A minibinder for the ATP-binding protein of a D-methionine ABC transporter

The starting design was an 87-residue minibinder modelled against the ATP-binding protein of a bacterial D-methionine ABC transporter. All structures were computed, and every statement about binding came from a prediction rather than a measurement.

Target sequence: MAIARALASNPKVLLCDEATSALDPATTRSILELLKDINRRLGLTILLITHEMDVVKRICDCVAVISNGELIEQDTVSEVFSHPKTPLAQKFIQSTLHLDIPEDYQERLQAEPFTDCVPMLRLEFTGQSVDAPLLSETARRFNVNNNIISAQMDYAGGVKFGIMLTEMHGTQQDTQAAIAWLQEHHVKVEVLGYV

Starting design: GNYLRSVSIESEKDKDGKKWIVVTFEDSDGNTSKVFLRIPPKAEAYPGIFYSENSPDGPPEVSYIGKVKPKITRDPKDPNTVYLELQ

Predicted complex (target, then binder):
């Protein structure tokens, strides 16, 4: 309704100021897809003002991070999400990558390895990570098995980014080699402990 | 027809000290249009999001979706420039 009324004047620029805030996820998705379709089909500029970075990931080509009325950082969506240069941009990106350790795992985690333990890992994929099946490669190359506990992953501009919590099953030697290999391929790996 | 060749985003401060985000659109013929965007300086940071597409022909006619209508002012000397002040 509001979108159809806004288009009736045949605008060149559509300003959307928090247009999806307070909407349920299904309605938000429908509106964003309509805006993307309008942009493609009508060729109009959409200036979307939002504090929801998930919206930015979904429909925007470029992003500008603004604080106190000043431009802090701007680039393509894929560049800002993969290589945020300023603390403010990093904070906004991290707010979309919120992944808590499950309580059951928090109670079981030990700082030191023990007999038959399994390392629990936090894997962070940035835009510098190669576009390849890195977890499958570790399984074949190092004889490890990866169990994904939870993940928040996304794509923008053909670049994947996000975080995973995993268990890596294998000998200590094999898991250490797999971790080093992931780090060589630009995956940030943090050993959270052992379960 | 004409298509968008580039979009640039910059910040400027005017003579009165107001801070503007300036979005400049340039088409394939070298014509430019500008949108000056002012976001209120509040305690919380607001990420500004700009979405580029094909070049608008002629003056930027602006439409709005949101809860609070912006103050929209057109430049009396340049019909291809518009000022948007969010509230």
């Amino acid at each position: 309704m509001a979108i159809a009324r806004a288009l009736a004047s045949n605008p060149k620029v559509l300003l959307c100021d928090e247009a999806t805030s307070a909407l349920d996820p299904a309605t938000t998705r429908s509106i964003l897809e309509l805006l993307k379709d309008i942009n493609r089909r009508l060729g109009l500029t959409i200036l979307l003002i939002t504090h929801e970075m998930d919206v930015v990931k979904r429909i925007c080509d470029c992003v500008a991070v603004i604080s106190n009325g000043e431009l802090i950082e701007q680039d393509t969506v894929s560049e800002v999400f993969s290589h945020p240069k300023t603390p403010l941009a990093q904070k906004f990106i991290q707010s979309t990558l919120h992944l808590d350790i499950p309580e059951d795992y928090q109670e079981r985690l030990q700082a030191e390895p023990f007999t038959d333990c399994v390392p629990m890992l936090r894997l962070e994929f940035t835009g510098q990570s190669v576009d390849a099946p890195l977890l499958s490669e570790t399984a074949r190359r190092f004889n490890v098995n990866n169990n994904i506990i939870s993940a928040q992953m996304d794509y923008a501009g053909g670049v994947k980014f996000g975080i995973m919590l995993t268990e890596m099953h294998g000998t200590q030697q094999d898991t250490q080699a797999a971790i080093a290999w992931l780090q060589e391929h630009h995956v940030k790996v943090e050993v959270l402990g052992y379960v | 027809g004409n298509y968008l060749r580039s979009v640039s985003i910059e910040s400027e401060k005017d003579k009165d000290g107001k801070k503007w985000i300036v979005v400049t659109f340039e088409d394939s013929d070298g014509n430019t249009s500008k949108v000056f965007l002012r976001i209120p300086p509040k305690a919380e940071a607001y990420p500004g999001i700009f979405y580029s597409e094909n070049s608008p022909d002629g003056p930027p006619e602006v439409s709005y979706i949101g809860k609070v209508k912006p103050k929209i002012t057109r430049d009396p000397k340049d019909p291809n420039t518009v000022y948007l002040e969010l509230q």

The binder's fourth strand formed backbone hydrogen bonds with target L48, A64 and I66, while its fifth strand paired with target V13, L15 and D17. Nonpolar side chains packed around both strands, and binder K19 formed a salt bridge with target E70.

The first variant, I9Y/F50Q, replaced an isoleucine lying against target A64, L71 and Q74 and a phenylalanine against target L47 and A64. Here the pair lowered predicted binding. No reliable pose emerged, so contacts could not explain the loss.

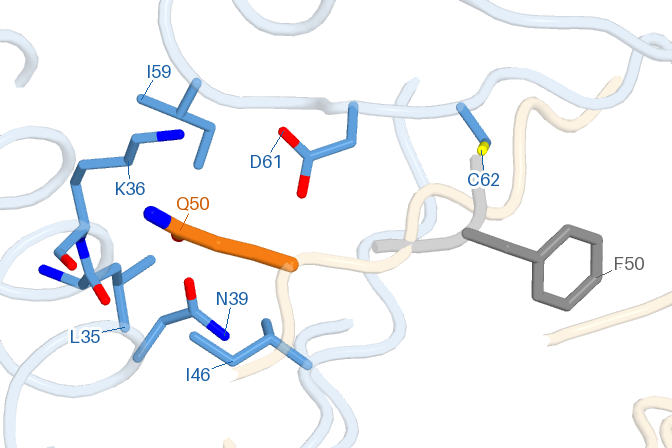
F50Q laid onto the earlier pose, with the old side chain gray, the new one orange and target residues including N39, I46 and I59 blue. Here and below, any dashes link polar atoms that lie close in one sampled model; only those that persist from model to model count as bonds in the text.

In E53L/S63R, the original glutamate had hydrogen-bonded to target N39, and the serine to the backbone of target A6. Compared with the starting design, predicted binding was judged equivalent. Binder L53 only grazed the target, but R63 kept the backbone bonds to target V13 and L15, suggesting that strand pairing mattered more than these side chains.

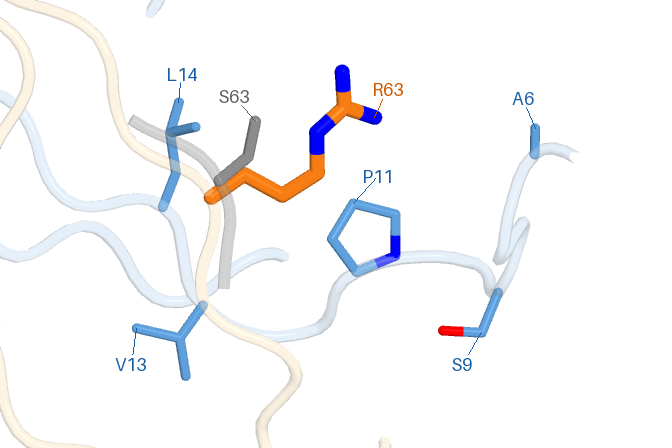
S63R beside target A6, P11 and V13.

P47Y/I49N replaced a proline touching target T50, H51, M53 and F92 and an isoleucine nestled among target L48, V56, C60 and V63. The change did not appreciably alter predicted affinity. The fourth strand slipped by one residue, pairing binder Y47 with target A64 and binder N49 with target D61 and C62. New backbone bonds may have offset the lost packing.

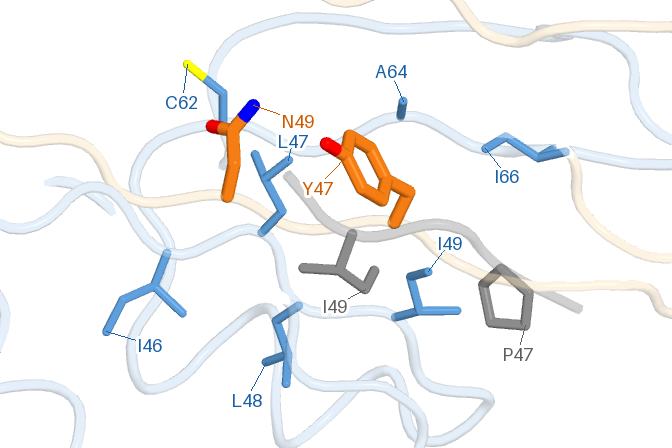
P47Y/I49N near target L47, C62 and A64, with the old binder laid onto the new pose.

G48L added a side chain where glycine had made a backbone bond to target A64. Modelling suggested that it did not affect recognition. The strand slipped again, and the leucine occupied the pocket around target V56, C60 and V63 previously filled by binder I49, apparently an even exchange.

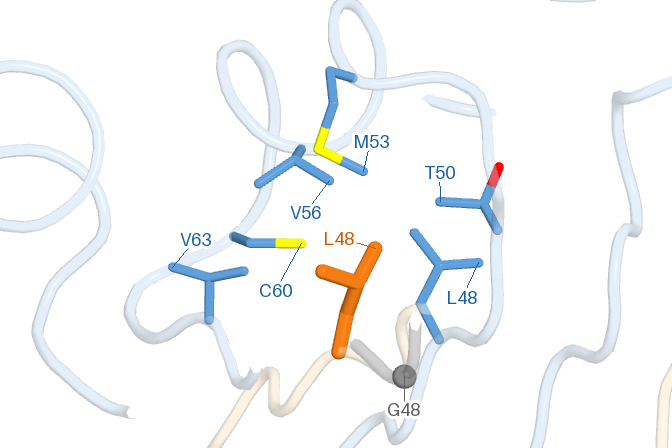
G48L among target V56, C60 and V63, with the old binder laid onto the new pose.

F25Y/Y64M changed two aromatic residues, which had rested on target T45 and L15 respectively. Here the replacements reduced predicted binding. The complex could not be modelled with confidence, leaving the cause unresolved.

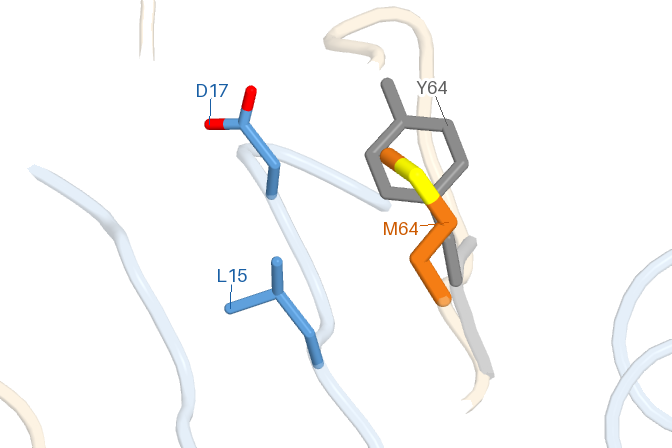
Y64M beside target L15 and D17.

S52M/P60Y altered two loop residues, the serine just reaching target N39, D61 and C62 and the proline skimming target K12 and V13. Its computed binding was judged level with that of the starting design. The pose differed, with binder M52 pairing with target K12 and V13 and binder Y60 leaning on that same lysine, so the result said little about the original sites.

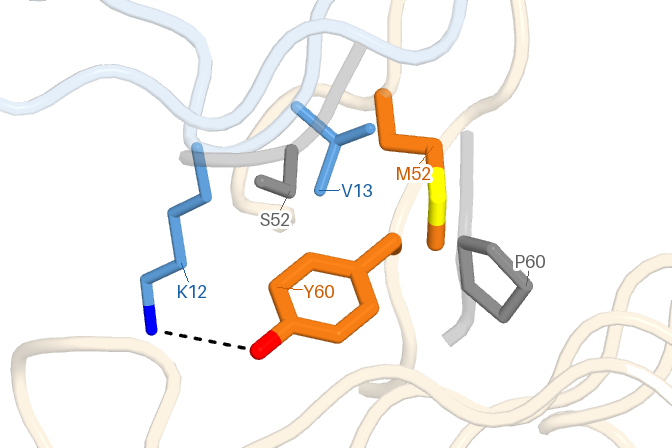
S52M/P60Y near target K12 and V13, with the old binder laid onto the new pose.

E53T/Y64F replaced the glutamate bonded to target N39 and the tyrosine on target L15. The change left expected affinity about the same. Binder T53 made no lasting contact, while F64 lay against target L15 and D17. Both the glutamate and the tyrosine hydroxyl appeared dispensable, and the starting design remained the best design so far.

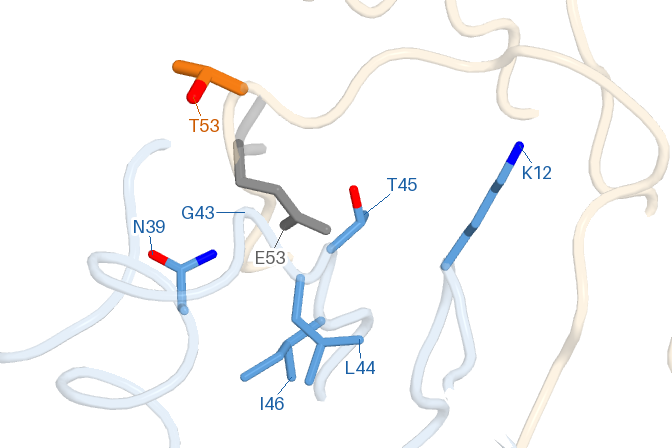
E53T near target N39, G43 and T45.

P47L/D57E replaced the proline against target T50, H51, M53 and F92, along with an aspartate whose backbone bonded to target K12. Modelling suggested that the pair greatly enhanced recognition, and both were carried forward in the new best design so far. Binder E57 kept the same bond, while the fourth strand shifted by one residue. The new leucine packed against target L47 and paired with target A64, and binder A43, A45 and Y46 gained backbone bonds to target N68, I66 and T50 respectively.

Proline lacks the amide hydrogen needed for regular strand pairing, so its removal plausibly helped. However, P47Y/I49N had shifted similarly without benefit, so side-chain fit probably mattered too, and neither P47L nor D57E was tested alone.

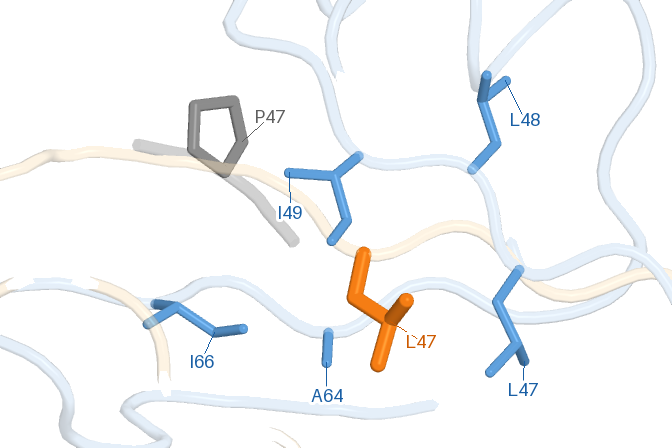
P47L near target L47, I49 and A64, with the old binder laid onto the new pose.

On this background, S52Q/Y64K replaced a serine now touching target G43 and the tyrosine on target L15. Here the pair weakened predicted binding. Binder Q52 reached target N39, but binder K64 scarcely met target L15, and the backbone bond to target N68 disappeared. Losing the ring's cover over a nonpolar residue may have contributed.

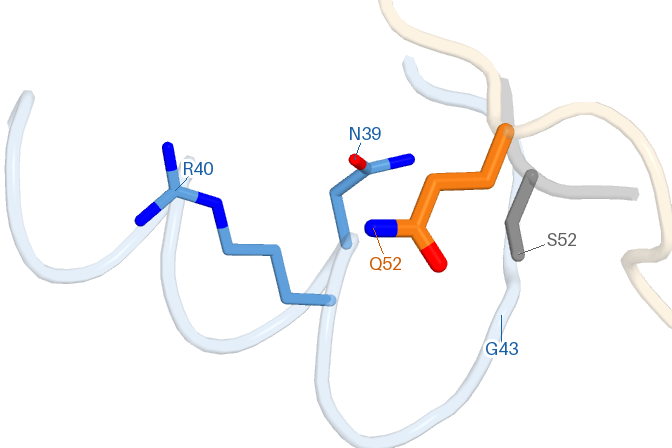
S52Q beside target N39, R40 and G43.

L47Y exchanged the binder leucine that contacted target L47 and A64. Against the best design so far, its predicted binding was judged worse. The tyrosine rested on target I66 instead, and the backbone bonds to target N68, I66 and T50 were lost. The ring seemed to fit this site less readily than leucine did.

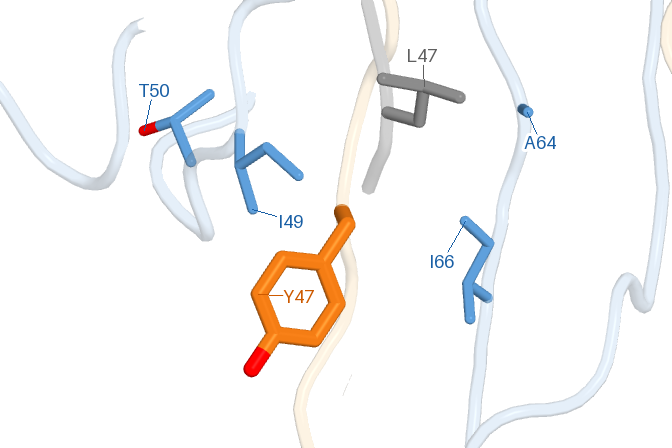
L47Y near target I49, A64 and I66, with the old binder laid onto the new pose.

Y64F alone removed the hydroxyl from the ring on target L15. This change made no clear difference to predicted affinity. Phenylalanine touched target L15 and D17, and although the bond to target N68 was lost elsewhere, the ring by itself appeared sufficient.

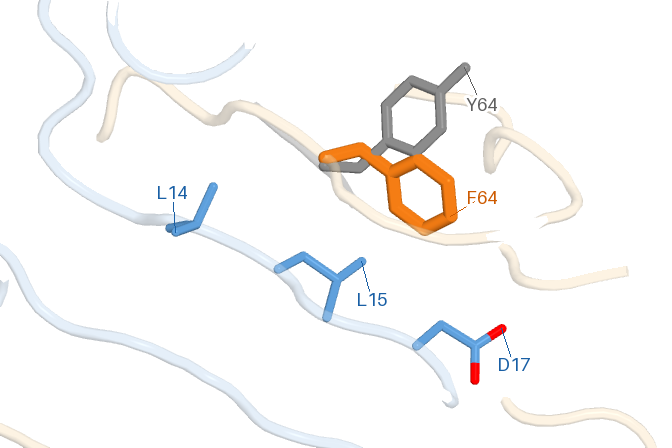
Y64F beside target L14, L15 and D17.

Y46M/G48L replaced a tyrosine lying against target T50, H51, M53, V65 and F92 and a glycine now paired with target L48. Modelling suggested that recognition was unaffected. Both new side chains reached target V56 and V63, but binder I49 lost its backbone bonds to target D61 and C62, perhaps cancelling the gain in packing.

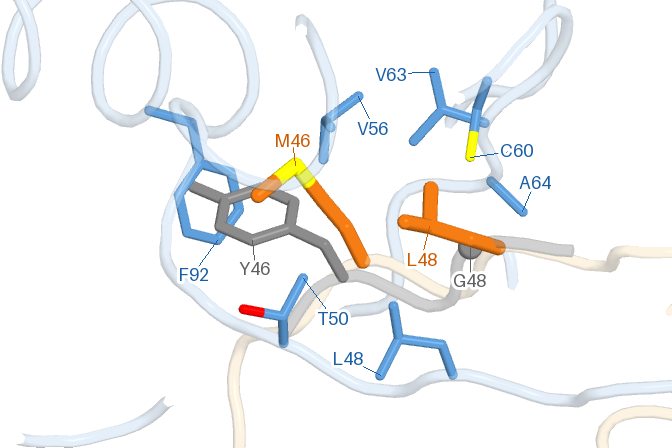
Y46M/G48L among target L48, V56, V63 and F92.

I65F enlarged a fifth-strand residue seated against target I3, A6, L14 and C16. Here the replacement kept predicted binding steady. The ring contacted target A2, I3, C16 and A19 with strand pairing intact, suggesting that this patch accepted either hydrophobic shape.

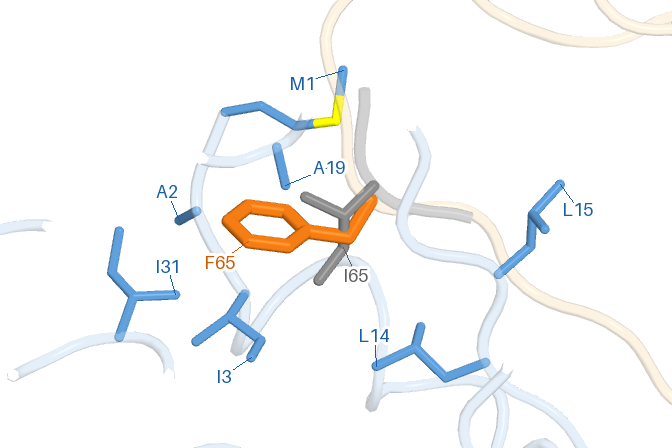
I65F near target A2, I3 and A19.

Y46I put a branched aliphatic residue in place of the tyrosine beside target H51, M53, V65 and F92. Its computed binding was judged better, and it became the best design so far. Isoleucine kept the backbone bond to target T50 and added contacts with target E52 and V56, while binder E44 gained a salt bridge to target K91. Methionine had also reached target V56 without a net gain, so the advantage may have come from isoleucine's β-branched shape, which favors strands.

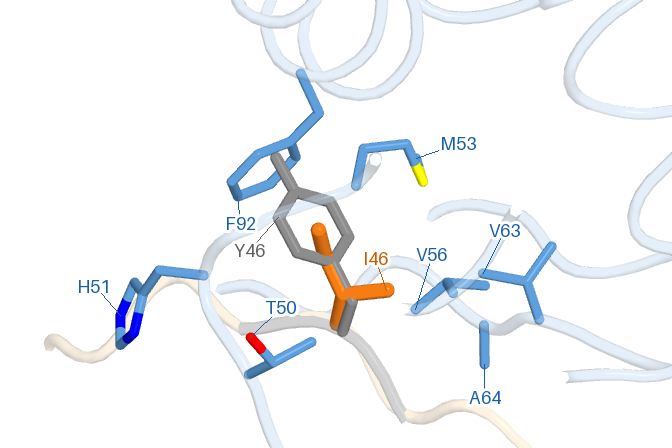
Y46I among target T50, M53, V56 and F92.

G66S changed a loop glycine that only brushed target D17. The replacement left expected affinity essentially unchanged. Serine settled against that aspartate, but such a small contact probably offered little.

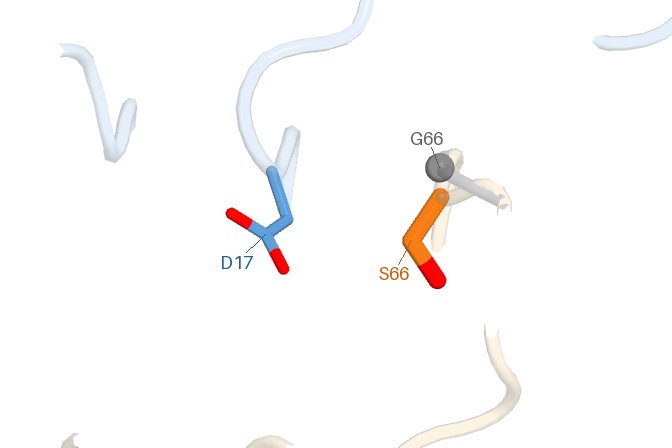
G66S beside target D17.

A43M/E57K altered two loop residues whose backbones bonded to target N68 and K12 respectively. Modelling suggested no real effect on recognition. Methionine traded its bond for contact with target A19 and T20, while lysine kept the bond to target K12. That link ran through the binder's backbone, which may explain why reversing the charge was tolerated.

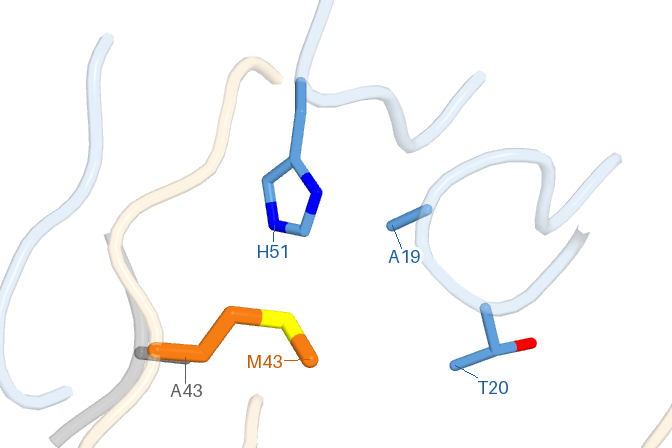
A43M near target A19, T20 and H51.

E44P/G48L replaced the glutamate that touched target L88 and bridged to target K91, and the glycine paired with target L48. Here the combination lowered predicted binding. Proline met target L88 and F92, and leucine entered the pocket around target V56, but the salt bridge and the contact of binder I46 with target H51 vanished. Since G48L had been tolerated earlier, proline was a plausible cause, although crowding between the leucine and binder I46 could not be excluded.

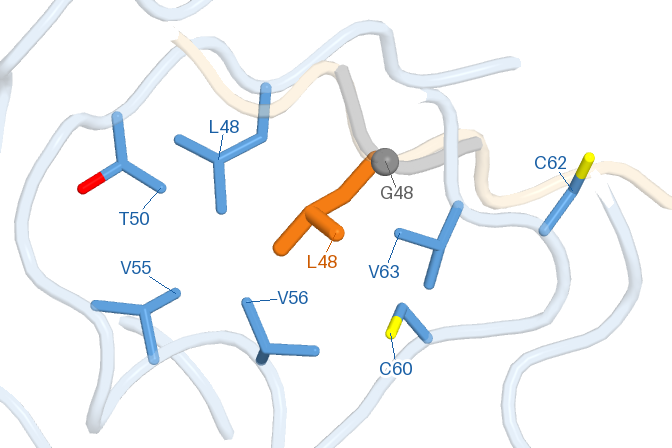
G48L among target V55, V56, C60 and V63.

A45V/F50R replaced an alanine paired with target I66 and a phenylalanine lying among target K36, N39, I46, I59, C60 and D61. Against the best design so far, predicted binding was judged better, and both replacements were kept. Valine added packing against target I49 and H51. Arginine retained much of the ring's packing and hydrogen-bonded to target N39 and the backbone of target I59, which probably suited this partly polar site. Their separate contributions remained unknown.

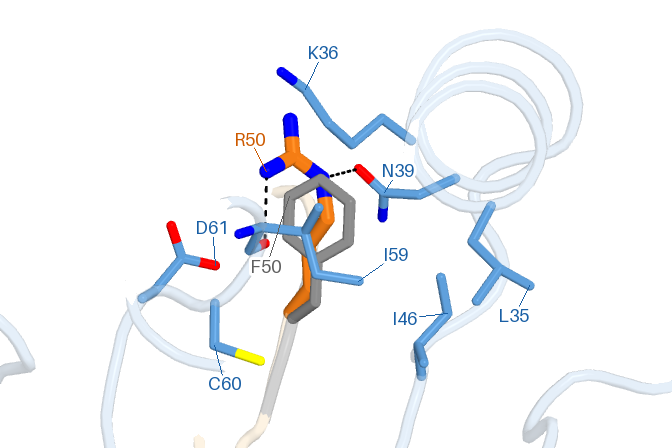
F50R among target K36, N39, I46 and I59.

This variant was the best overall. It carried A45V/Y46I/P47L/F50R/D57E, had a confidently modelled interface, and was predicted to bind far better than the starting design.

Final design: GNYLRSVSIESEKDKDGKKWIVVTFEDSDGNTSKVFLRIPPKAEVILGIRYSENSPEGPPEVSYIGKVKPKITRDPKDPNTVYLELQ

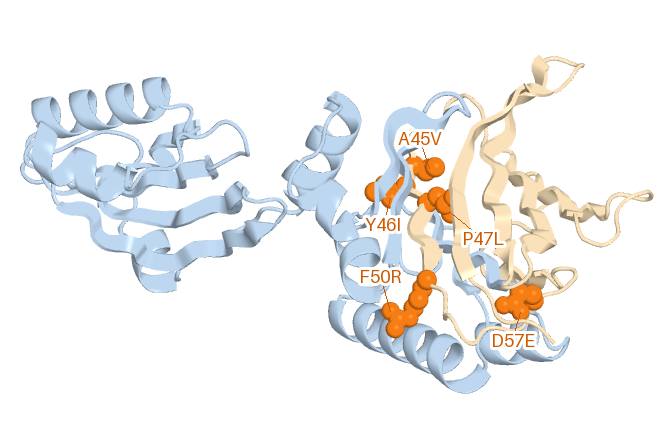
The whole final complex, with the target pale blue, the binder pale orange and side chains that differ from the start as orange spheres.

For this target, the predictions favored backbone pairing along binder positions 45 to 50 and 61 to 65, supported by well-fitted side chains. The preferred fourth strand had branched aliphatic residues at 45, 46 and 47, and at 50 an arginine able both to pack and to donate hydrogen bonds. Glycine sufficed at 48. On the fifth strand, either tyrosine or phenylalanine served at 64, and either isoleucine or phenylalanine at 65, while loop positions 53, 57 and 66 were permissive. The predictions argued against tyrosine in place of leucine at binder position 47. With less certainty, because the replacements came in pairs, they also disfavored proline at 44 or 47, loss of the ring at 64, and tyrosine at 9 or 25.